# Designing a minibinder against a Poaceae acylphosphatase

The target is an acylphosphatase from Poaceae.

Target sequence: MFPSATAPRHGRLALTPRSVAAARRAMASASPQPPPPPPPPQGQHPSPANSNPKAVRVVVKGRVQGVFFRDWTVETARALGLAGWVRNRRDGTVEALLSGDPARVDEMVSRHLPVGPRAAAVTAVVPSPADPVDPAEGFSRKPTA

Starting binder: SLKEEYEELLEDKANFRKAFDVFIKEAIEKGTMSDKEIAEEYALKEEYMRMLNEMIEEYEKLQ

Computed backbone of the complex, before any changes:
């Protein structure tokens, strides 16, 4: 008879780089969340058409590797409409480029990065100025440097 | 590239194991998590480690 193509083959559950990324994302957000803040005042998204974009390069120090900090950063930066990248550094820090609306960049640096995901213990966020990047590049992880 | 993906998986595994041990030790010492929350963290760890190990094994078969 026809043994179903559904008969398990080892690793059938879509073991791909994308499925590992999805697991990392779930791990980055798998804690009780504080209640969401009240919605912002209606009217409009913060001005995505700001003609004076800002960019900041940040170095994040603390227990920030192995805690899904990069995946949390990608999720948070994308939710803020920011472009750029995040990577581990071999000195144990996390480095990111954050580019976009100045208010959202400032929010990322001052409100979100000092907290990080649940397993992180951020001890410092060290920003420096950087040149903005094309918003069409989106936000992604980069290899360890 | 396949080599970069493999090396990233190995790096993630090593970094995660070290960070998880510290995280749990601190949570126990400071009493910031209940027994139930600690058990949930271990379940998440085991699932993530399973996925990482399976992917690493698949990459090693391709070499």
């Amino acid at each position: 008879m026809f043994p179903s193509a559904t008969a398990p083959r080892h690793g059938r559950l879509a073991l791909t780089p994308r499925s590992v990324a999805a697991a990392r994302r779930a791990m980055a957000s798998a804690s009780p969340q504080p209640p969401p803040p009240p919605p912002p005042p209606q009217g409009q998204h913060p001005s995505p058409a700001n003609s004076n974009p800002k960019a900041v390069r940040v170095v994040v120090k603390g227990r920030v590797q192995g805690v899904f900090f990069r995946d949390w950063t990608v999720e948070t930066a994308r939710a803020l409409g920011l472009a750029g990248w995040v990577r581990n550094r071999r000195d144990g820090t996390v480095e990111a480029l954050l580019s976009g609306d100045p208010a959202r960049v400032d929010e990322m640096v001052s409100r979100h990065l000092p907290v990080g995901p649940r397993a992180a213990a951020v001890t410092a966020v060290v920003p420096s100025p950087a040149d903005p990047v094309d918003p069409a590049e989106g936000f992604s992880r980069k290899p360890t440097a | 590239s396949l080599k970069e993906e493999y090396e990233e998986l190995l790096e993630d595994k090593a970094n995660f194991r070290k960070a998880f041990d510290v995280f749990i030790k601190e949570a126990i010492e400071k009493g910031t998590m209940s027994d139930k929350e600690i058990a949930e963290e271990y379940a998440l760890k085991e699932e993530y480690m399973r996925m990482l190990n399976e992917m690493i094994e698949e990459y090693e078969k391709l070499q």

All structures and binding effects described here are computed predictions, not measurements.

## Step 1: A19L+E41N

Problem: How does A19L+E41N affect the starting design, the first parent?

Solution: Predicted binding is much weaker, so the parent stays. Binder A19, in helix 1, rests against target G66, while E41, in helix 2, forms a salt bridge with target R118. The variant cannot be placed reliably on the target. Crowding by leucine or loss of the charge pair could be responsible.

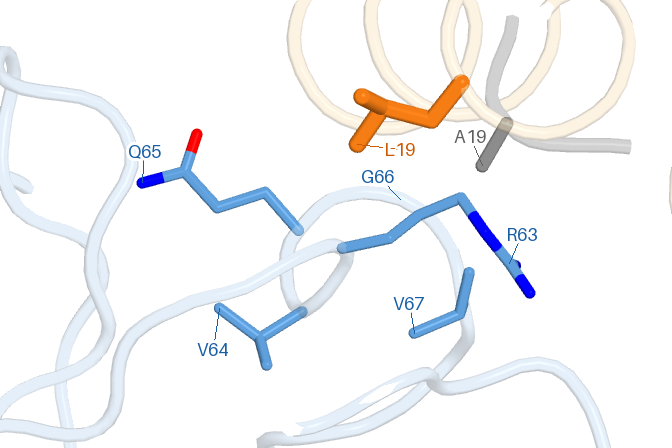
A19L, with the old side chain in gray, the new one in orange and target residues R63 to V67 in blue. These views use one predicted model apiece and draw its polar contacts as dashes; only those that persist from model to model count as bonds in the text.

## Step 2: E54Y+Y59K

Problem: What does E54Y+Y59K do in helix 2?

Solution: The pair is predicted to be highly deleterious and is dropped. In the parent, E54 lies against target L15, and Y59 grazes target P17. No dependable binding mode emerges for the variant, and these modest contacts do not explain so large an effect.

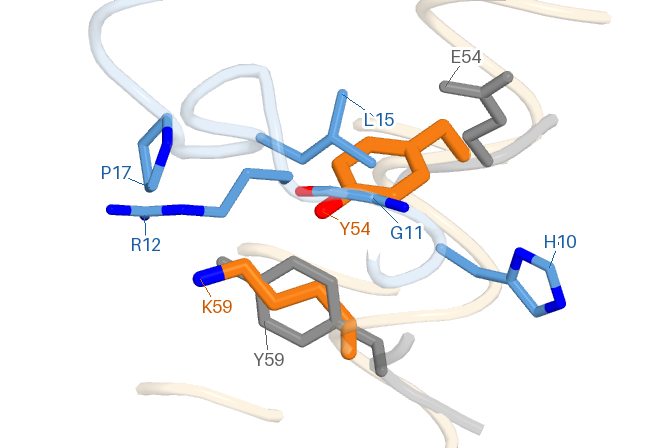
E54Y+Y59K near target L15 and P17, with the variant laid onto the parent's pose.

## Step 3: L52F

Problem: What follows when L52F puts an aromatic ring in helix 2?

Solution: L52F is a better predicted binder and becomes the parent. Leucine makes no consistent contact, whereas phenylalanine reaches target F68, plausibly adding favorable packing between rings. The binder also shifts: its L2 meets target P17, and its F16 meets target G66 and V67. Binder E11 lets go of target T144, and binder D12 loses its salt bridge to target R24.

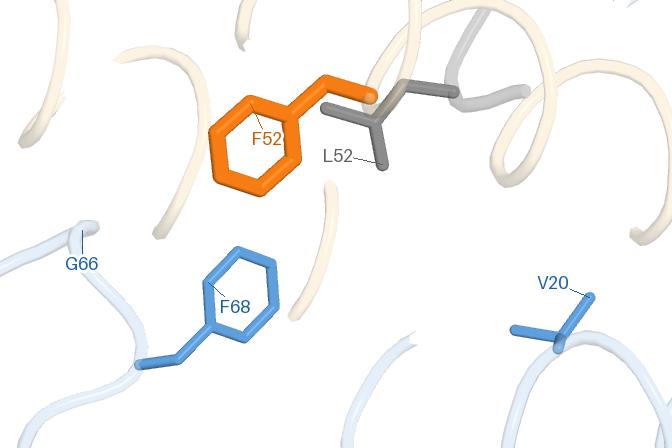
L52F with target V20, G66 and F68.

## Step 4: F23A

Problem: How does the design respond to F23A in helix 1?

Solution: This change is predicted to be very damaging and is not kept. Binder F23 packs against target R63 and A121, while alanine only brushes R63. Binder M51 also loses contact with target F68. The broad ring probably covers a surface that a methyl group cannot.

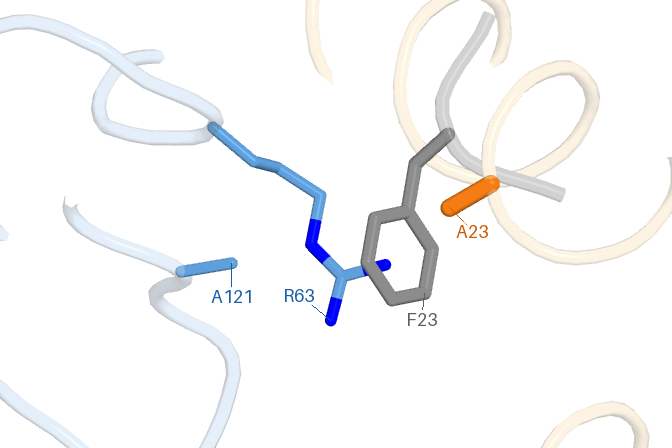
F23A beside target R63 and A121.

## Step 5: E8D

Problem: What is the effect of E8D, a shorter acid in helix 1?

Solution: It is predicted to be neutral, and the parent retains E8. Glutamate forms salt bridges with target R70 and R141; aspartate keeps these and adds target R24. Elsewhere, binder D12 gains contact with target G66 and binder M51 leaves target F68, so gains and losses may cancel.

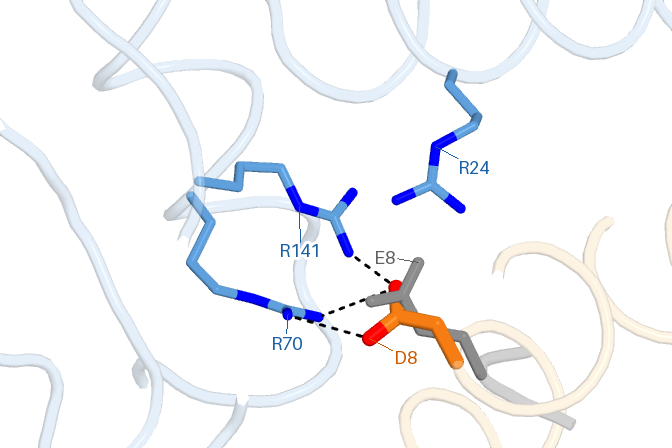
E8D among target R24, R70 and R141.

## Step 6: E47D

Problem: How does the same shortening fare in helix 2, as E47D?

Solution: E47D is a poorer predicted binder and is set aside. Binder E47 forms a salt bridge with target R118, which aspartate scarcely reaches. The charge is unchanged, so the length of glutamate appears to matter. Binder L2 also loses its contact with target P17.

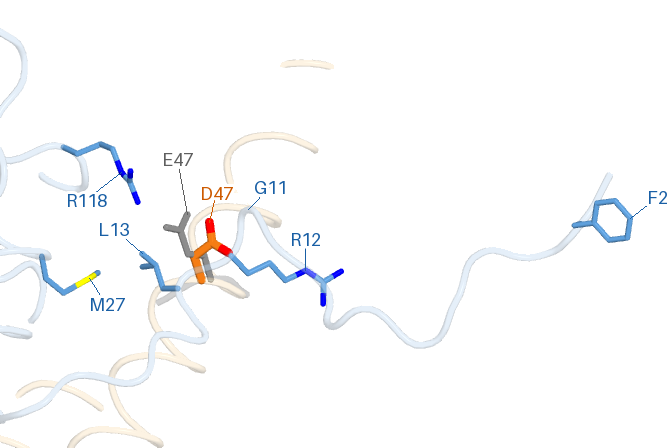
E47D with nearby target residues, including M27 and R118.

## Step 7: E41L+M51F

Problem: What comes of E41L+M51F, both in helix 2?

Solution: Predicted binding is far weaker, and neither change is kept. In this parent, E41 pairs with target R63, and M51 nestles against target M27 and F68. The variant's placement is uncertain. Leucine cannot form the salt bridge, and a rigid ring may fit less well than flexible methionine, but the effects cannot be separated.

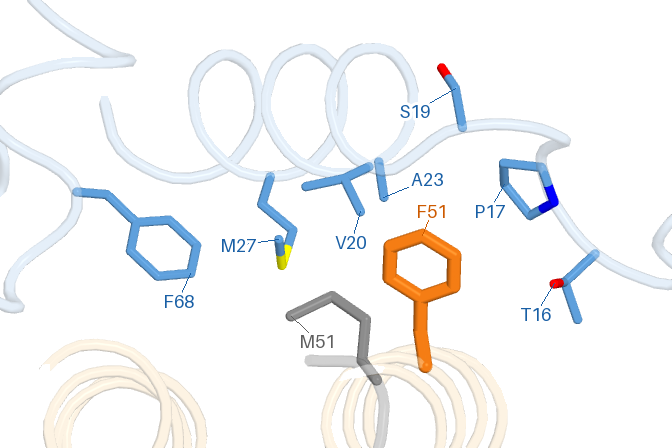
M51F near target A23, M27 and F68.

## Step 8: E47H

Problem: What happens with histidine in helix 2, through E47H?

Solution: The change is predicted to be strongly deleterious, so E47 stays. No reliable complex is obtained. Histidine lacks a negative charge and presumably cannot replace the salt bridge from binder E47 to target R118.

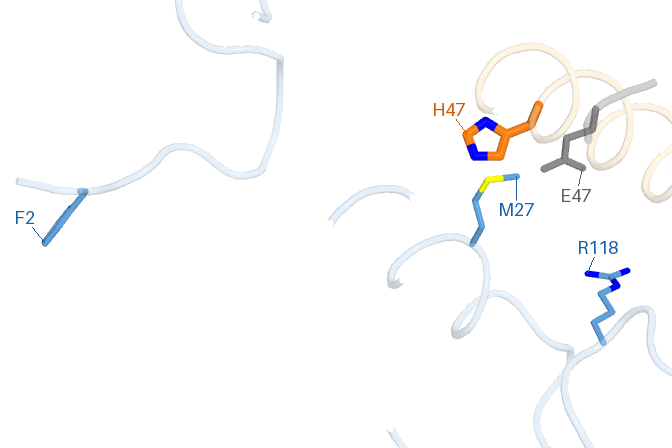
E47H with target F2, M27 and R118.

## Step 9: D12K

Problem: How does D12K, a charge reversal in helix 1, turn out?

Solution: D12K is a much poorer predicted binder and is discarded. Binder D12 forms a salt bridge with target R70. The variant has no trustworthy pose, but lysine would probably be repelled by this arginine-rich part of the target.

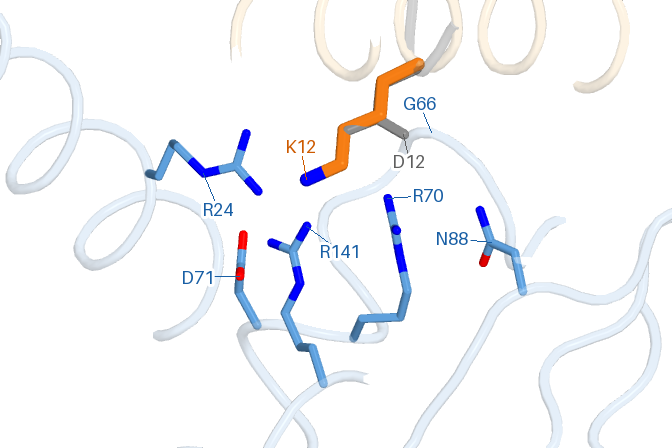
D12K laid onto the parent's pose, near target R24, R70, N88 and R141.

## Step 10: L44I+E47K

Problem: What does L44I+E47K bring to helix 2?

Solution: The combination is predicted to be severely damaging, and the parent stands. Binder L44 touches target A119, and binder E47 pairs with target R118; the variant's contacts cannot be assigned with confidence. Repulsion between lysine and R118 would fit the other results at position 47, though isoleucine's different branching may contribute.

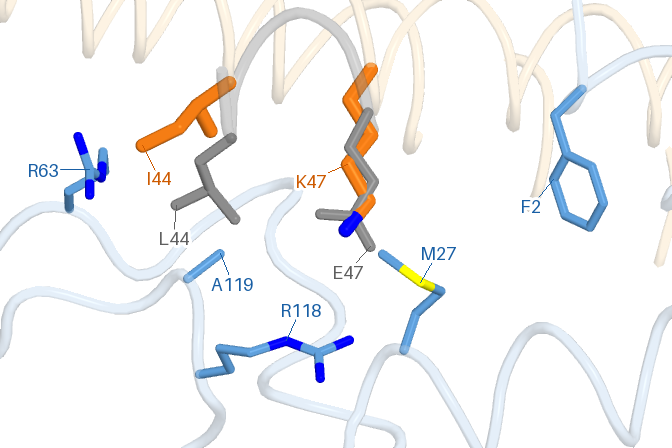
L44I+E47K near target R63, R118 and A119.

## Step 11: M55V

Problem: How does M55V, a compact branched residue in helix 2, compare with the parent?

Solution: Predicted binding is much weaker, so methionine remains. Binder M55 reaches target V20, R24 and F68, whereas valine only skims V20. The binder shifts, taking its E58 off target L15 and its L62 off target P17. Methionine's long side chain seems to anchor this end of the helix.

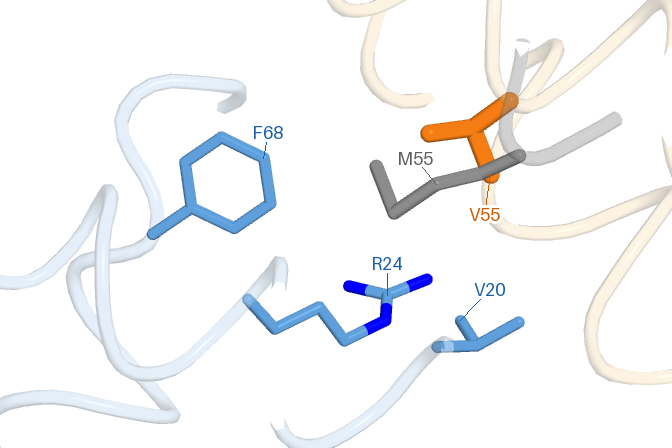
M55V with target V20, R24 and F68.

## Step 12: F16N+V22A

Problem: What results from F16N+V22A in helix 1?

Solution: The pair is predicted to be beneficial and gives the new parent. Binder F16 lies against target G66 and V67; asparagine stays against G66 and hydrogen-bonds to its backbone. Binder E11 regains its hydrogen bond to target T144, and binder D12 its salt bridge to target R24. Glycine leaves the backbone accessible, which may suit a small polar partner. Binder position 22 has no lasting contact before or after, but neither change is tested alone, so neither can take the credit.

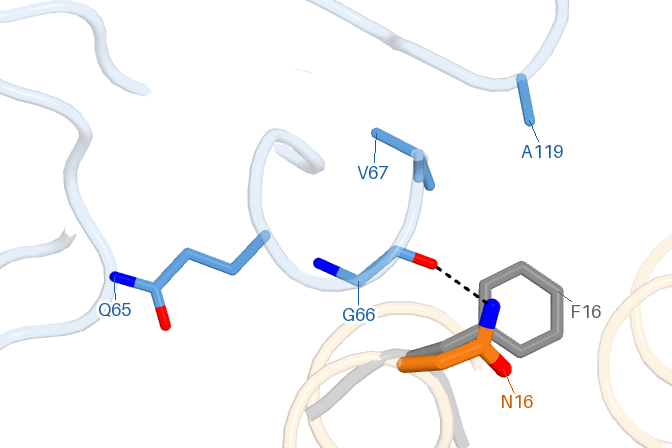
F16N beside target Q65, G66, V67 and A119.

## Step 13: E40A

Problem: What does removing a helix 2 charge with E40A do?

Solution: E40A is predicted to be tolerated, without a gain, and is not adopted. Neither side chain engages the target consistently, which probably explains the indifference. Binder L2 and Y59 lose contact with target P17 at no evident cost.

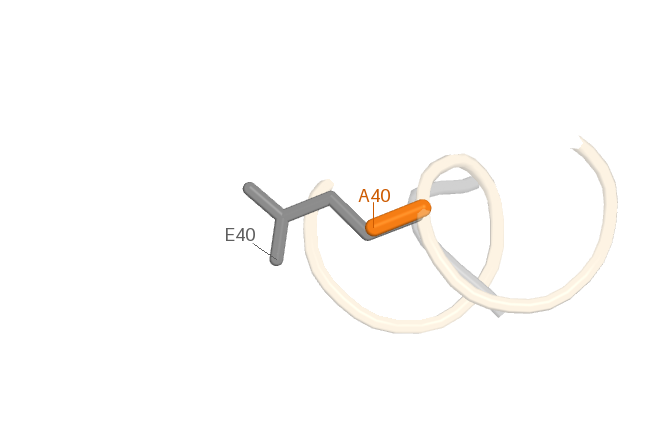
E40A, with no target residue close enough to be drawn.

## Step 14: Y48R+Y59F

Problem: How does replacing the helix 2 tyrosines through Y48R+Y59F play out?

Solution: The variant is a far poorer predicted binder and is dropped. Binder Y48 sits against target M27, F68 and A119. In a shifted pose, arginine keeps F68 but moves to target A30 and S31, hydrogen-bonding to the A30 backbone. Binder position 59 trades target P17 and V20 for L15. A charged residue may suit the hydrophobic patch around Y48 poorly, although Y59F could share the blame.

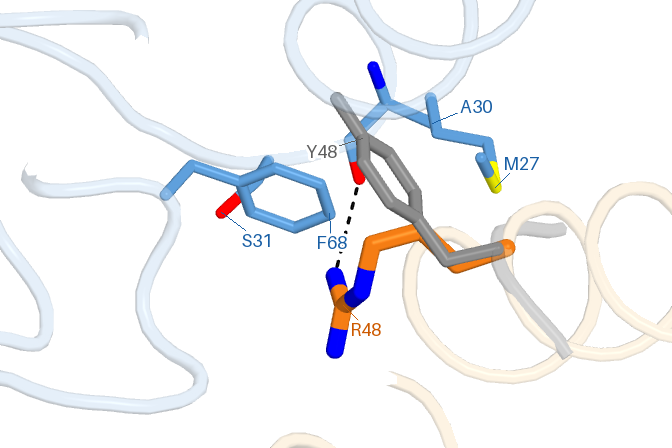
Y48R near target M27, A30, S31 and F68, with the parent laid onto the new pose.

## Step 15: E8D

Problem: What does E8D do in a parent that carries F16N+V22A?

Solution: Here it is predicted to be advantageous and is carried forward. Binder E8 pairs only with target R141, while D8 bridges target R24, R70 and R141. Binder E5 also gains a salt bridge to R141, and binder D12 exchanges R24 for hydrogen bonds to target N88 and the G66 backbone. The shorter acid may let this polar network settle more favorably. Its neutral result in step 5 suggests that the benefit depends on the surrounding sequence.

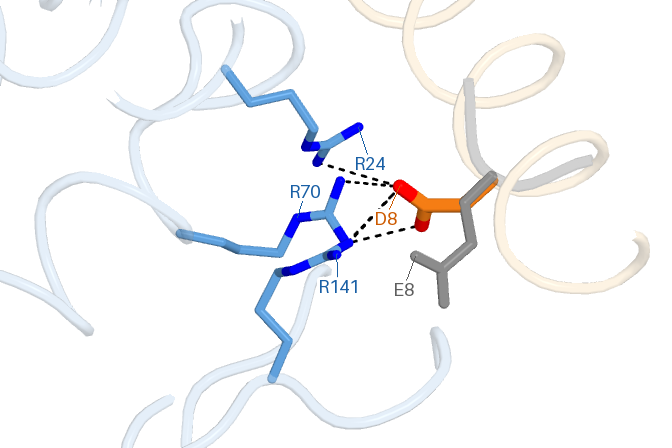
E8D with target R24, R70 and R141.

## Step 16: Y48F

Problem: What happens when Y48F removes a hydroxyl group from helix 2?

Solution: Predicted binding is about the same, and the parent keeps Y48. Both rings contact target M27, V67, F68 and A119, suggesting that the ring does the work on this hydrophobic patch and the hydroxyl adds little.

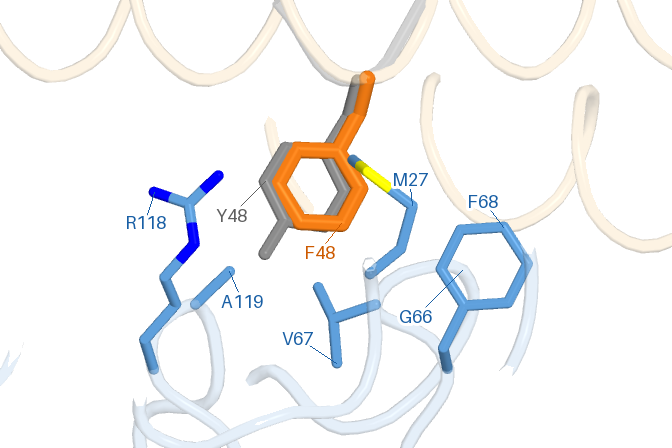
Y48F among target M27, V67, F68 and A119.

## Step 17: D8N

Problem: How does D8N, an amide for an acid in helix 1, affect the design?

Solution: It is predicted to be deleterious, so D8 stays. Asparagine is only marginally in touch with target R141, and the aspartate's salt bridges to target R24, R70 and R141 vanish. So do the bonds gained by binder E5 and D12 in step 15. The side chains are similar in size, which points to charge as the cause.

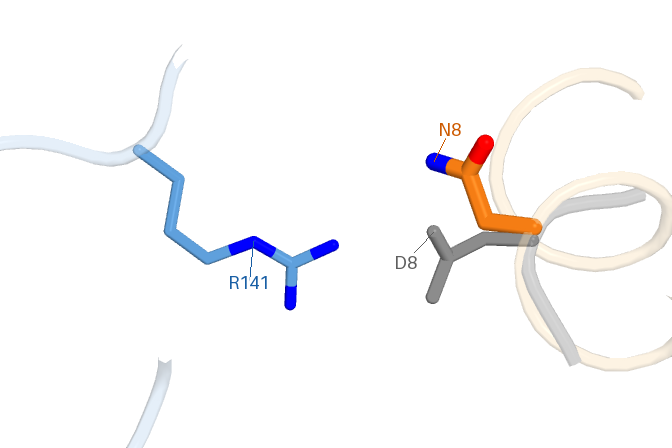
D8N near target R141, with the parent laid onto the new pose.

## Step 18: N16S

Problem: What is the outcome of N16S in helix 1?

Solution: The change is predicted to be neutral, and N16 is retained. Like asparagine, serine rests against target G66 and hydrogen-bonds to its backbone, so either small polar residue appears to fill the role.

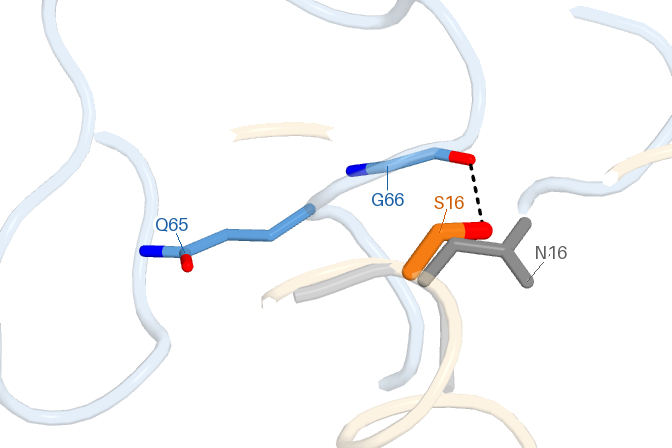
N16S beside target Q65 and G66.

## The final design: E8D+F16N+V22A+L52F

The best design comes from step 15. It is a far better predicted binder than the start, and its interface is modelled with confidence.

Final binder: SLKEEYEDLLEDKANNRKAFDAFIKEAIEKGTMSDKEIAEEYALKEEYMRMFNEMIEEYEKLQ

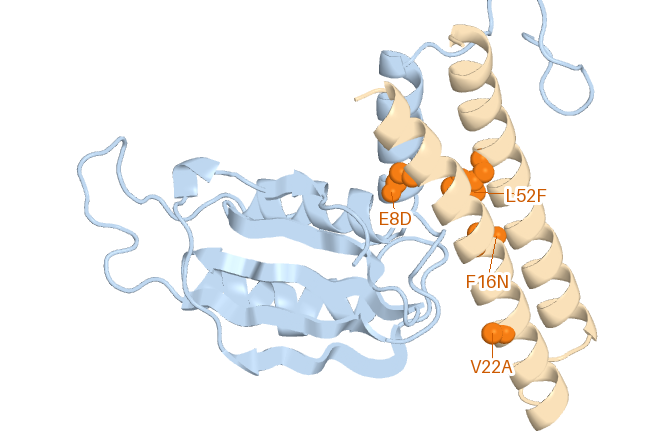
The final complex, with the target in pale blue, the binder in pale orange and the side chains of E8D+F16N+V22A+L52F as orange spheres.

## What this target wants from a binder

The predictions favor acids facing the target's arginines, with lengths matched to each site. Aspartates at binder positions 8 and 12 suit the cluster of target R24, R70 and R141, while the longer glutamate at binder position 47 reaches target R118. Binder E41 pairs with target R63, though its contribution is never isolated.

They also favor substantial hydrophobic side chains around target F68: on the binder, tyrosine or phenylalanine at 48, phenylalanine at 52 and methionine at 55. Binder F23 supplies a ring against target R63 and A121. At binder position 16, asparagine or serine can bond to the backbone of target G66, and position 40, away from the interface, tolerates alanine.

The changes to avoid, according to the predictions, are neutralizing binder position 8, reversing the charge at 12, shortening or removing the acid at 47, and shrinking the side chains at 23 and 55.